# Side-chain swaps in a minibinder against a Rhizobium YbhB/YbcL protein

A tyrosine on a target loop met both of the first two helices of this 68-residue minibinder. The target was a YbhB/YbcL family Raf kinase inhibitor-like protein from an unclassified Rhizobium. Every structure and binding verdict here came from computation, with nothing measured at the bench.

Target sequence: MPFLSSSAFANGGPIPKKHTRLGEKIAPALSWSGAPDNVKSFAIVIEDPDAPYGTFRHWGVYNIAPTNNGLQESSDTANGSGLRFSDNNFGNRRYDGPEPPRGHGVHHYHFTVAALDVPNLTVPASAAIEAMWEEAQNQMLAKSSLMGTFQQV

Starting binder: MSEYERALRAARRIVEELRRERDLTPELLAAARWKLREMAKNLGDRERRRLMAGFEAAVEEILREKAQ

Modelled complex:
């Protein structure tokens, strides 16, 4: 599986405040390459396993066309794109970026893109990211990850 | 012990943990709510609503205390 990257931060590097709840709250641009020739769609999840009550999921998007090799900045607000968004752990169908609790140290935010063997995932429109991602894993051909950091002292 | 009693004990533990935090940010509260809903998923609607209402009342009390 392909490299997942962002022009906003390096793998293992800090996520700019622009893409957190402390700044402009804008979804970062993402790019990927080298997907299997038989890919029929992509799905993306953003997860923070360092959150105090278990993995916290910040964004879930699916039904990304197989011809796409990236998402532009603010793609969570794009109407008419054919993209589907799951309810994140705030309860919103959008990107809600990092806002880790003060004093909890560095949190590690894992962006994962999955290449899927179906053109559309079959999940309820109101499905939470956990349910969407479980179904994506059942259809997965390959995946790639990118990790960014953030903390509030 | 019943599922409700188990969930109620978990809610009380989370409230005590939240009381020790510097502030109750939107993400922290969302994480706590999500955890409690997962623990309450097998409860009936009335019990789940009672559990969550009690939790929210406790959160409001903590926020009032921290606003001094």
């Amino acid at each position: 599986m392909p490299f997942l990257s962002s022009s906003a931060f390096a793998n293992g590097g800090p996520i700019p405040k622009k893409h957190t709840r402390l700044g402009e709250k804008i979804a970062p641009a993402l790019s990927w390459s080298g997907a299997p020739d038989n890919v029929k769609s992509f799905a993306i999840v953003i997860e923070d396993p360092d959150a105090p009550y278990g993995t916290f999921r910040h964004w879930g998007v699916y039904n990304i066309a197989p011809t796409n090799n990236g998402l532009q900045e603010s793609s969570d607000t794009a109407n008419g794109s054919g993209l589907r968004f799951s309810d994140n752990n705030f309860g919103n169908r959008r990107y809600d970026g990092p806002e880790p609790p003060r004093g909890h140290g560095v949190h590690h935010y894992h962006f994962t893109v999955a290449a899927l063997d179906v053109p559309n995932l079959t999940v309820p429109a109101s499905a939470a990211i956990e349910a969407m991602w479980e179904e994506a894993q059942n259809q997965m051909l390959a995946k790639s990850s990118l990790m960014g950091t953030f903390q509030q002292v | 012990m019943s599922e409700y009693e188990r969930a109620l004990r978990a809610a009380r533990r989370i409230v005590e943990e939240l009381r020790r935090e510097r502030d109750l940010t939107p993400e922290l509260l969302a994480a706590a709510r999500w955890k409690l809903r997962e623990m309450a998923k097998n409860l009936g609607d009335r019990e789940r609503r009672r559990l969550m209402a009690g939790f929210e009342a406790a959160v409001e009390e903590i926020l009032r205390e921290k606003a001094q």

That tyrosine, target Y53, touched binder I14, E17, A32 and K35. The binder's second helix also lay against target F56 and F90, while the loop before it met the target's E99 to H104 stretch.

## Round 1: E to P at position 21

This variant was predicted to bind more weakly than the starting design and was dropped. In the binder's loop, E21 had hydrogen-bonded to target H104, whereas proline made no lasting contact. Losing that bond or constraining the loop could explain the result.

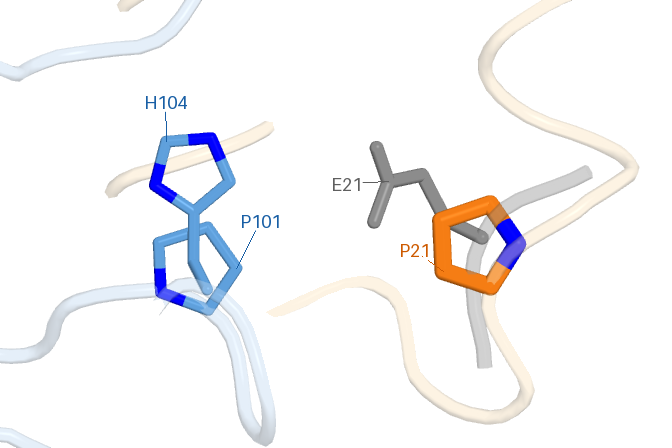
E to P at position 21 near target P101 and H104, with the old side chain gray, the new one orange and target residues blue. Here and below, any dashes link polar atoms that lie close in one sampled model; the text follows the consensus of the predictions, so the two can differ.

## Round 2: P to E at position 26, L to Y at position 28

In the model, this pair outperformed the starting design and became the best design so far. Early in the second helix, P26 had only grazed the target, but E26 formed a salt bridge to target R21 and a backbone hydrogen bond to E99. Binder L28 had rested on target P101, while Y28 reached P52, Y53 and H104 too. Aromatic rings stack well against prolines, though either swap could have supplied the gain.

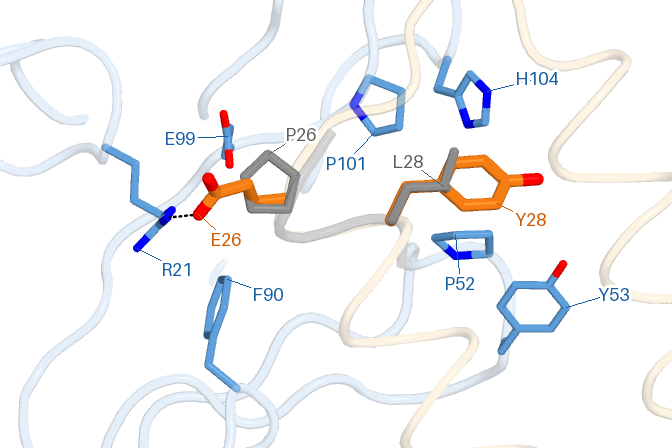
P to E at position 26 and L to Y at position 28, with target R21, P52, Y53, E99 and P101.

## Round 3: D to L at position 23, A to R at position 30

The binder was expected to hold on far more loosely than the best design so far, and both swaps were discarded. Its loop residue D23 had hydrogen-bonded to the backbone of target R102, and its A30 had sat against F56 and F90. The variant had no reliable docked position. Leucine cannot make that bond, and arginine may have been too bulky, but neither was tested alone.

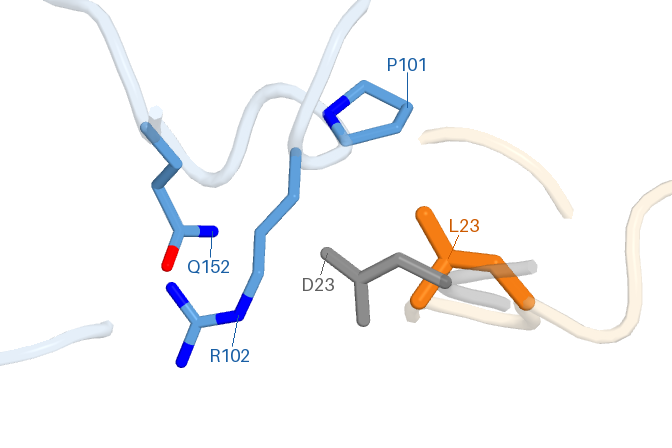
D to L at position 23, laid onto the earlier design's pose beside target P101, R102 and Q152.

## Round 4: E to K at position 17, Y to G at position 28

I read this pair as a large predicted loss, and it was not kept. In the first helix, K17 still touched target Y53 but lacked the hydrogen bond E17 had made. Binder G28 only brushed the patch that tyrosine had covered, and glycine also tends to destabilize helices. Both swaps may have contributed.

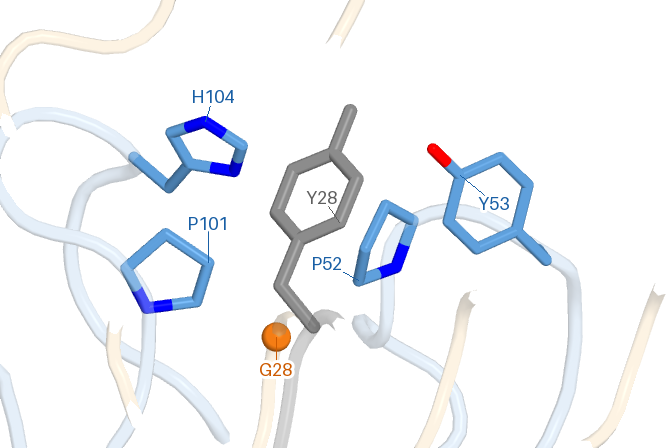
Y to G at position 28, facing target P52, Y53, P101 and H104.

## Round 5: A to S at position 31

Computed binding was on par with the best design so far, so alanine stayed. Serine preserved this second-helix position's contact with target F56 and added a hydrogen bond to the Y53 backbone. The cost of taking a hydroxyl out of water may have offset the new bond.

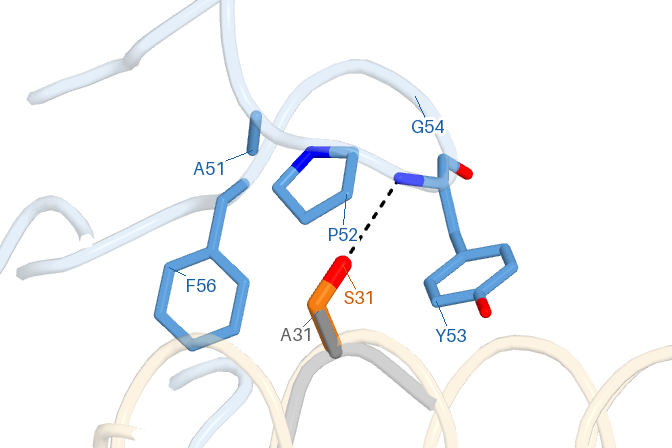
A to S at position 31, beside target Y53 and F56.

## Round 6: E to F at position 27

This variant did better in the prediction and became the best design so far. Binder E27 had sat among target F56, F90 and E99, close to the like charge of D48. Phenylalanine kept those three packing partners and added A51, P52, H58, P100, P101 and H107. It probably helped both by filling a ring-lined pocket and by removing the repulsion.

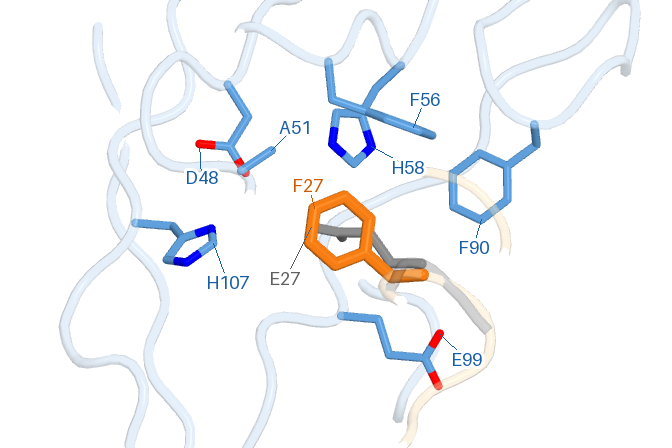
E to F at position 27, among target D48, F56, H58, F90 and H107.

## Round 7: A to L at position 31

The modelled grip was far looser than that of the best design so far, and leucine was rejected. It added target Y53 to alanine's contacts with P52 and F56, but binder D23 and T25 lost contacts with target E99, P101 and R102. I suspect the larger side chain shifted the binder out of its seat.

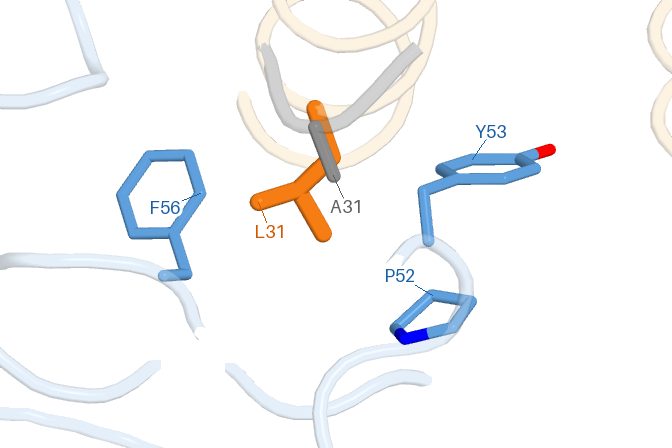
A to L at position 31, against target P52, Y53 and F56.

## Round 8: F to K at position 27, A to S at position 32

I count this pair as a heavy loss for predicted binding, and neither swap survived. Binder F27 had filled the pocket and A32 had touched target Y53, but the variant found no convincing pose. Trading the ring for a flexible, charged chain was a plausible cause, though the serine's share was unknown.

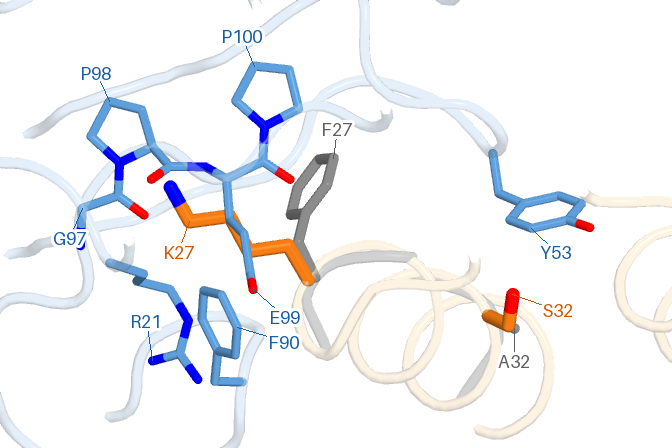
F to K at position 27 and A to S at position 32, laid onto the earlier design's pose near target Y53, F90 and E99.

## Round 9: Y to D at position 28

Predicted binding was weaker than for the best design so far, so tyrosine remained. Its ring had spanned target P52, Y53, P101 and H104, while aspartate scarcely reached P101. Binder D23 also lost its bond to the target R102 backbone. A short, charged side chain seemed a poor cover for this broad surface.

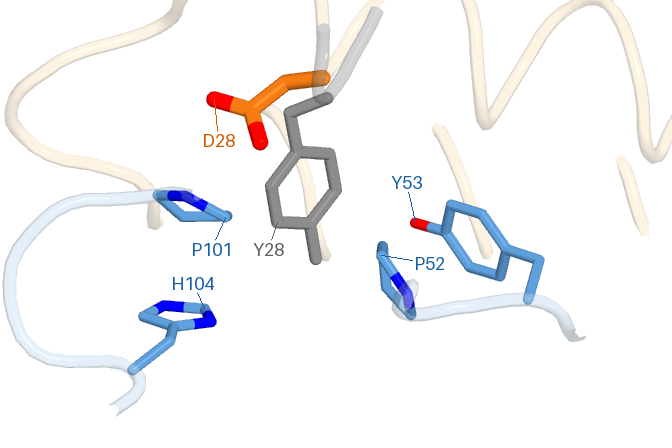
Y to D at position 28, with target P52, Y53, P101 and H104.

## Round 10: E to M at position 21, A to L at position 32

This pair fared far worse in the model than the best design so far and was set aside. Like proline earlier, binder M21 gave up the hydrogen bond to target H104. Binder L32 touched target Y53 as alanine had, but binder I14 lost contact with that ring, perhaps through crowding.

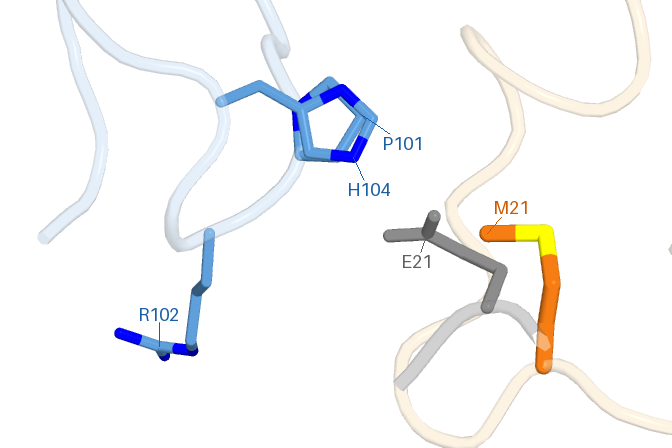
E to M at position 21, near target P101, R102 and H104.

## Round 11: F to Y at position 27, W to N at position 34

The binder was predicted to hold less tightly, and the best design so far stood. Its Y27 hydrogen-bonded to target D48 but lost P52 and H107. Further along the helix, N34 traded tryptophan's hydrogen bond to target E130 for one to the N89 backbone. The new bonds apparently did not repay the losses, though the blame could not be divided.

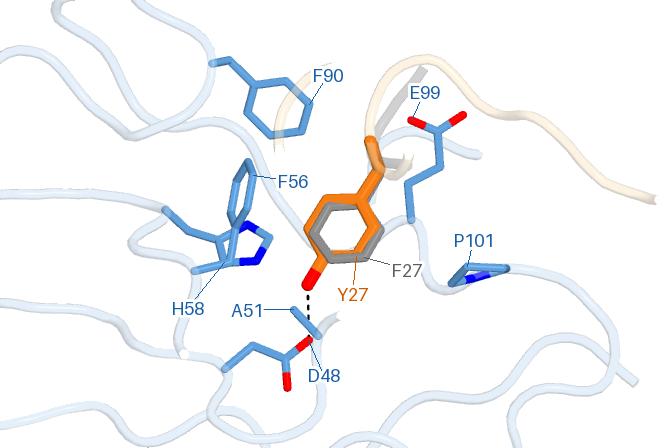
F to Y at position 27, with target D48, F56, H58 and F90.

## Round 12: A to L at position 32

By itself, this swap was a computed loss and was not adopted. Leucine touched target Y53 just as alanine had, while binder Y28 lost that contact, again suggesting crowding. The drop was smaller than in round 10, hinting that M21 had added to the damage there.

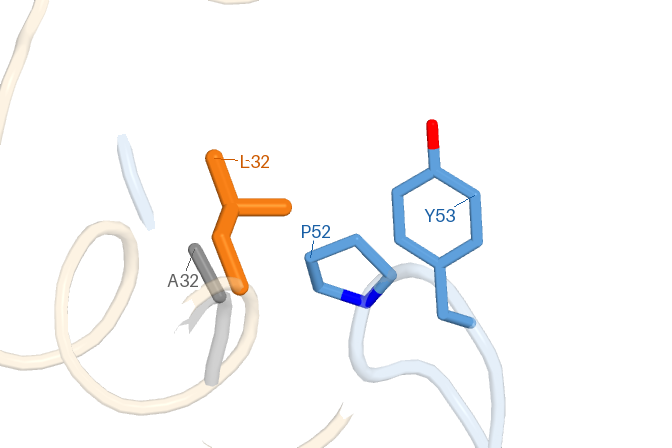
A to L at position 32, beside target P52 and Y53.

## Round 13: I to L at position 14, F to K at position 27

Expected binding fell far below that of the best design so far, and the pair was dropped. In the first helix, L14 kept isoleucine's contact with target Y53. Binder K27 formed a salt bridge to target D48 and hydrogen bonds to H58 and Y109, but lost A51, P52, P100, P101 and H107. Although lysine was never tested alone, this suggested that filling the pocket mattered more than pairing its charge.

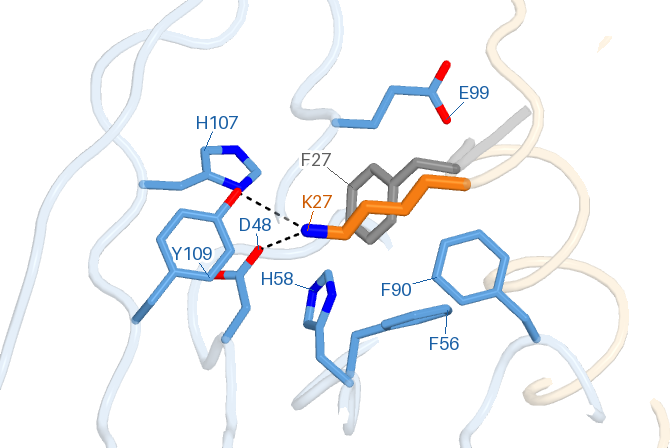
F to K at position 27, with target D48, H58 and Y109.

## Round 14: Y to F at position 28, W to F at position 34

The modelled variant performed about as well as the best design so far and did not replace it. Binder F28 kept all of tyrosine's partners, and F34 touched target N89 and E130 without tryptophan's hydrogen bond. The rings seemed to matter more than their polar groups.

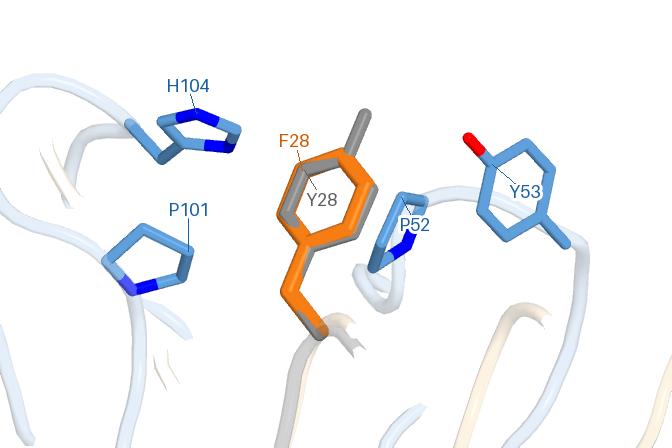
Y to F at position 28, against target P52, Y53, P101 and H104.

## Round 15: T to N at position 25, A to S at position 31

This binder was predicted to hold on more tightly and became the best design so far. In its loop, N25 gave up threonine's contact with target P101 but hydrogen-bonded to the E99 backbone. Binder S31 kept alanine's packing and bonded to the target Y53 backbone, while binder Y28 gained a hydrogen bond to Y53. Serine alone had been neutral before F27 arrived, so asparagine, the new surroundings or the combination could have been responsible.

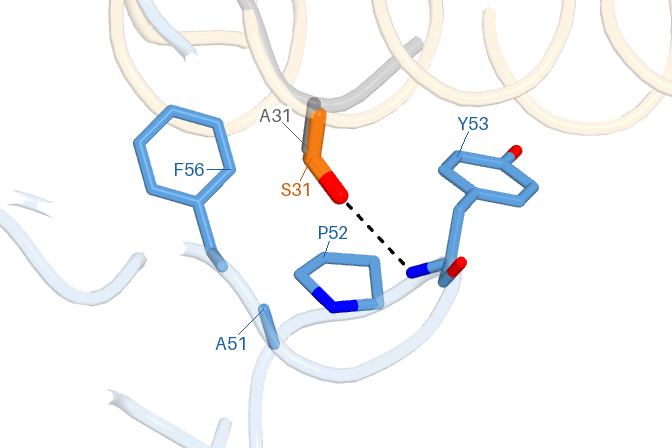
A to S at position 31, with target P52, Y53 and F56.

## Round 16: D to P at position 23, F to W at position 27

I saw this pair as a predicted loss against the best design so far, and it was left out. Binder P23 lost aspartate's hold on target P101 and R102. Binder W27 kept all of phenylalanine's partners, but S31 lost its bond to the target Y53 backbone. Either the altered loop or the bigger ring could have been at fault.

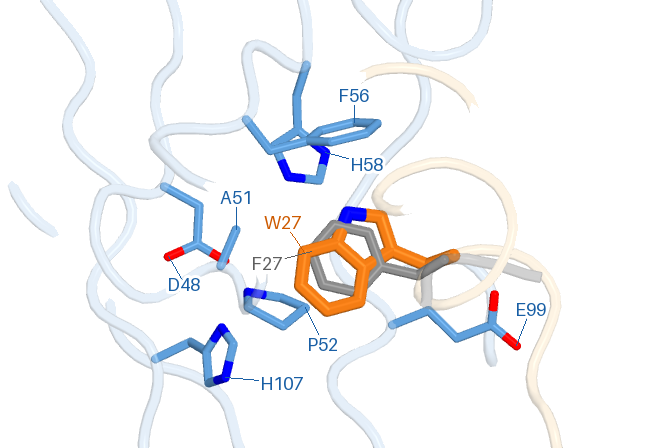
F to W at position 27, among target D48, F56, H58 and H107.

## What this target wants

The round 15 design was the overall best, with a confidently modelled interface and far stronger predicted binding than the start. It carried binder N25, E26, F27, Y28 and S31, although the E26 salt bridge was not a steady feature of the final model.

Final binder: MSEYERALRAARRIVEELRRERDLNEFYLASARWKLREMAKNLGDRERRRLMAGFEAAVEEILREKAQ

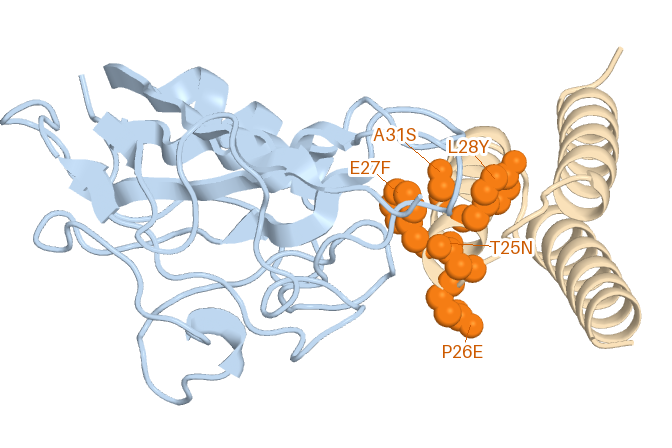
The final complex, with the target pale blue, the binder pale orange and side chains that differ from the start as orange spheres.

The predictions favored two aromatic anchors on the binder: phenylalanine at 27, in the pocket lined by target F56, H58 and F90, and tyrosine or probably phenylalanine at 28, across target P52, Y53, P101 and H104. They also favored small residues at binder 31 and 32 and, less certainly, alanine at 30 and a ring at 34. In the binder's loop, they leaned toward polar side chains, with E21 reaching target H104 and with D23 and N25 bonding to the target backbone.

The things to avoid, by these predictions, were charge at either anchor, glycine at 28, leucine at 31 or 32, and loop swaps that gave up those hydrogen bonds.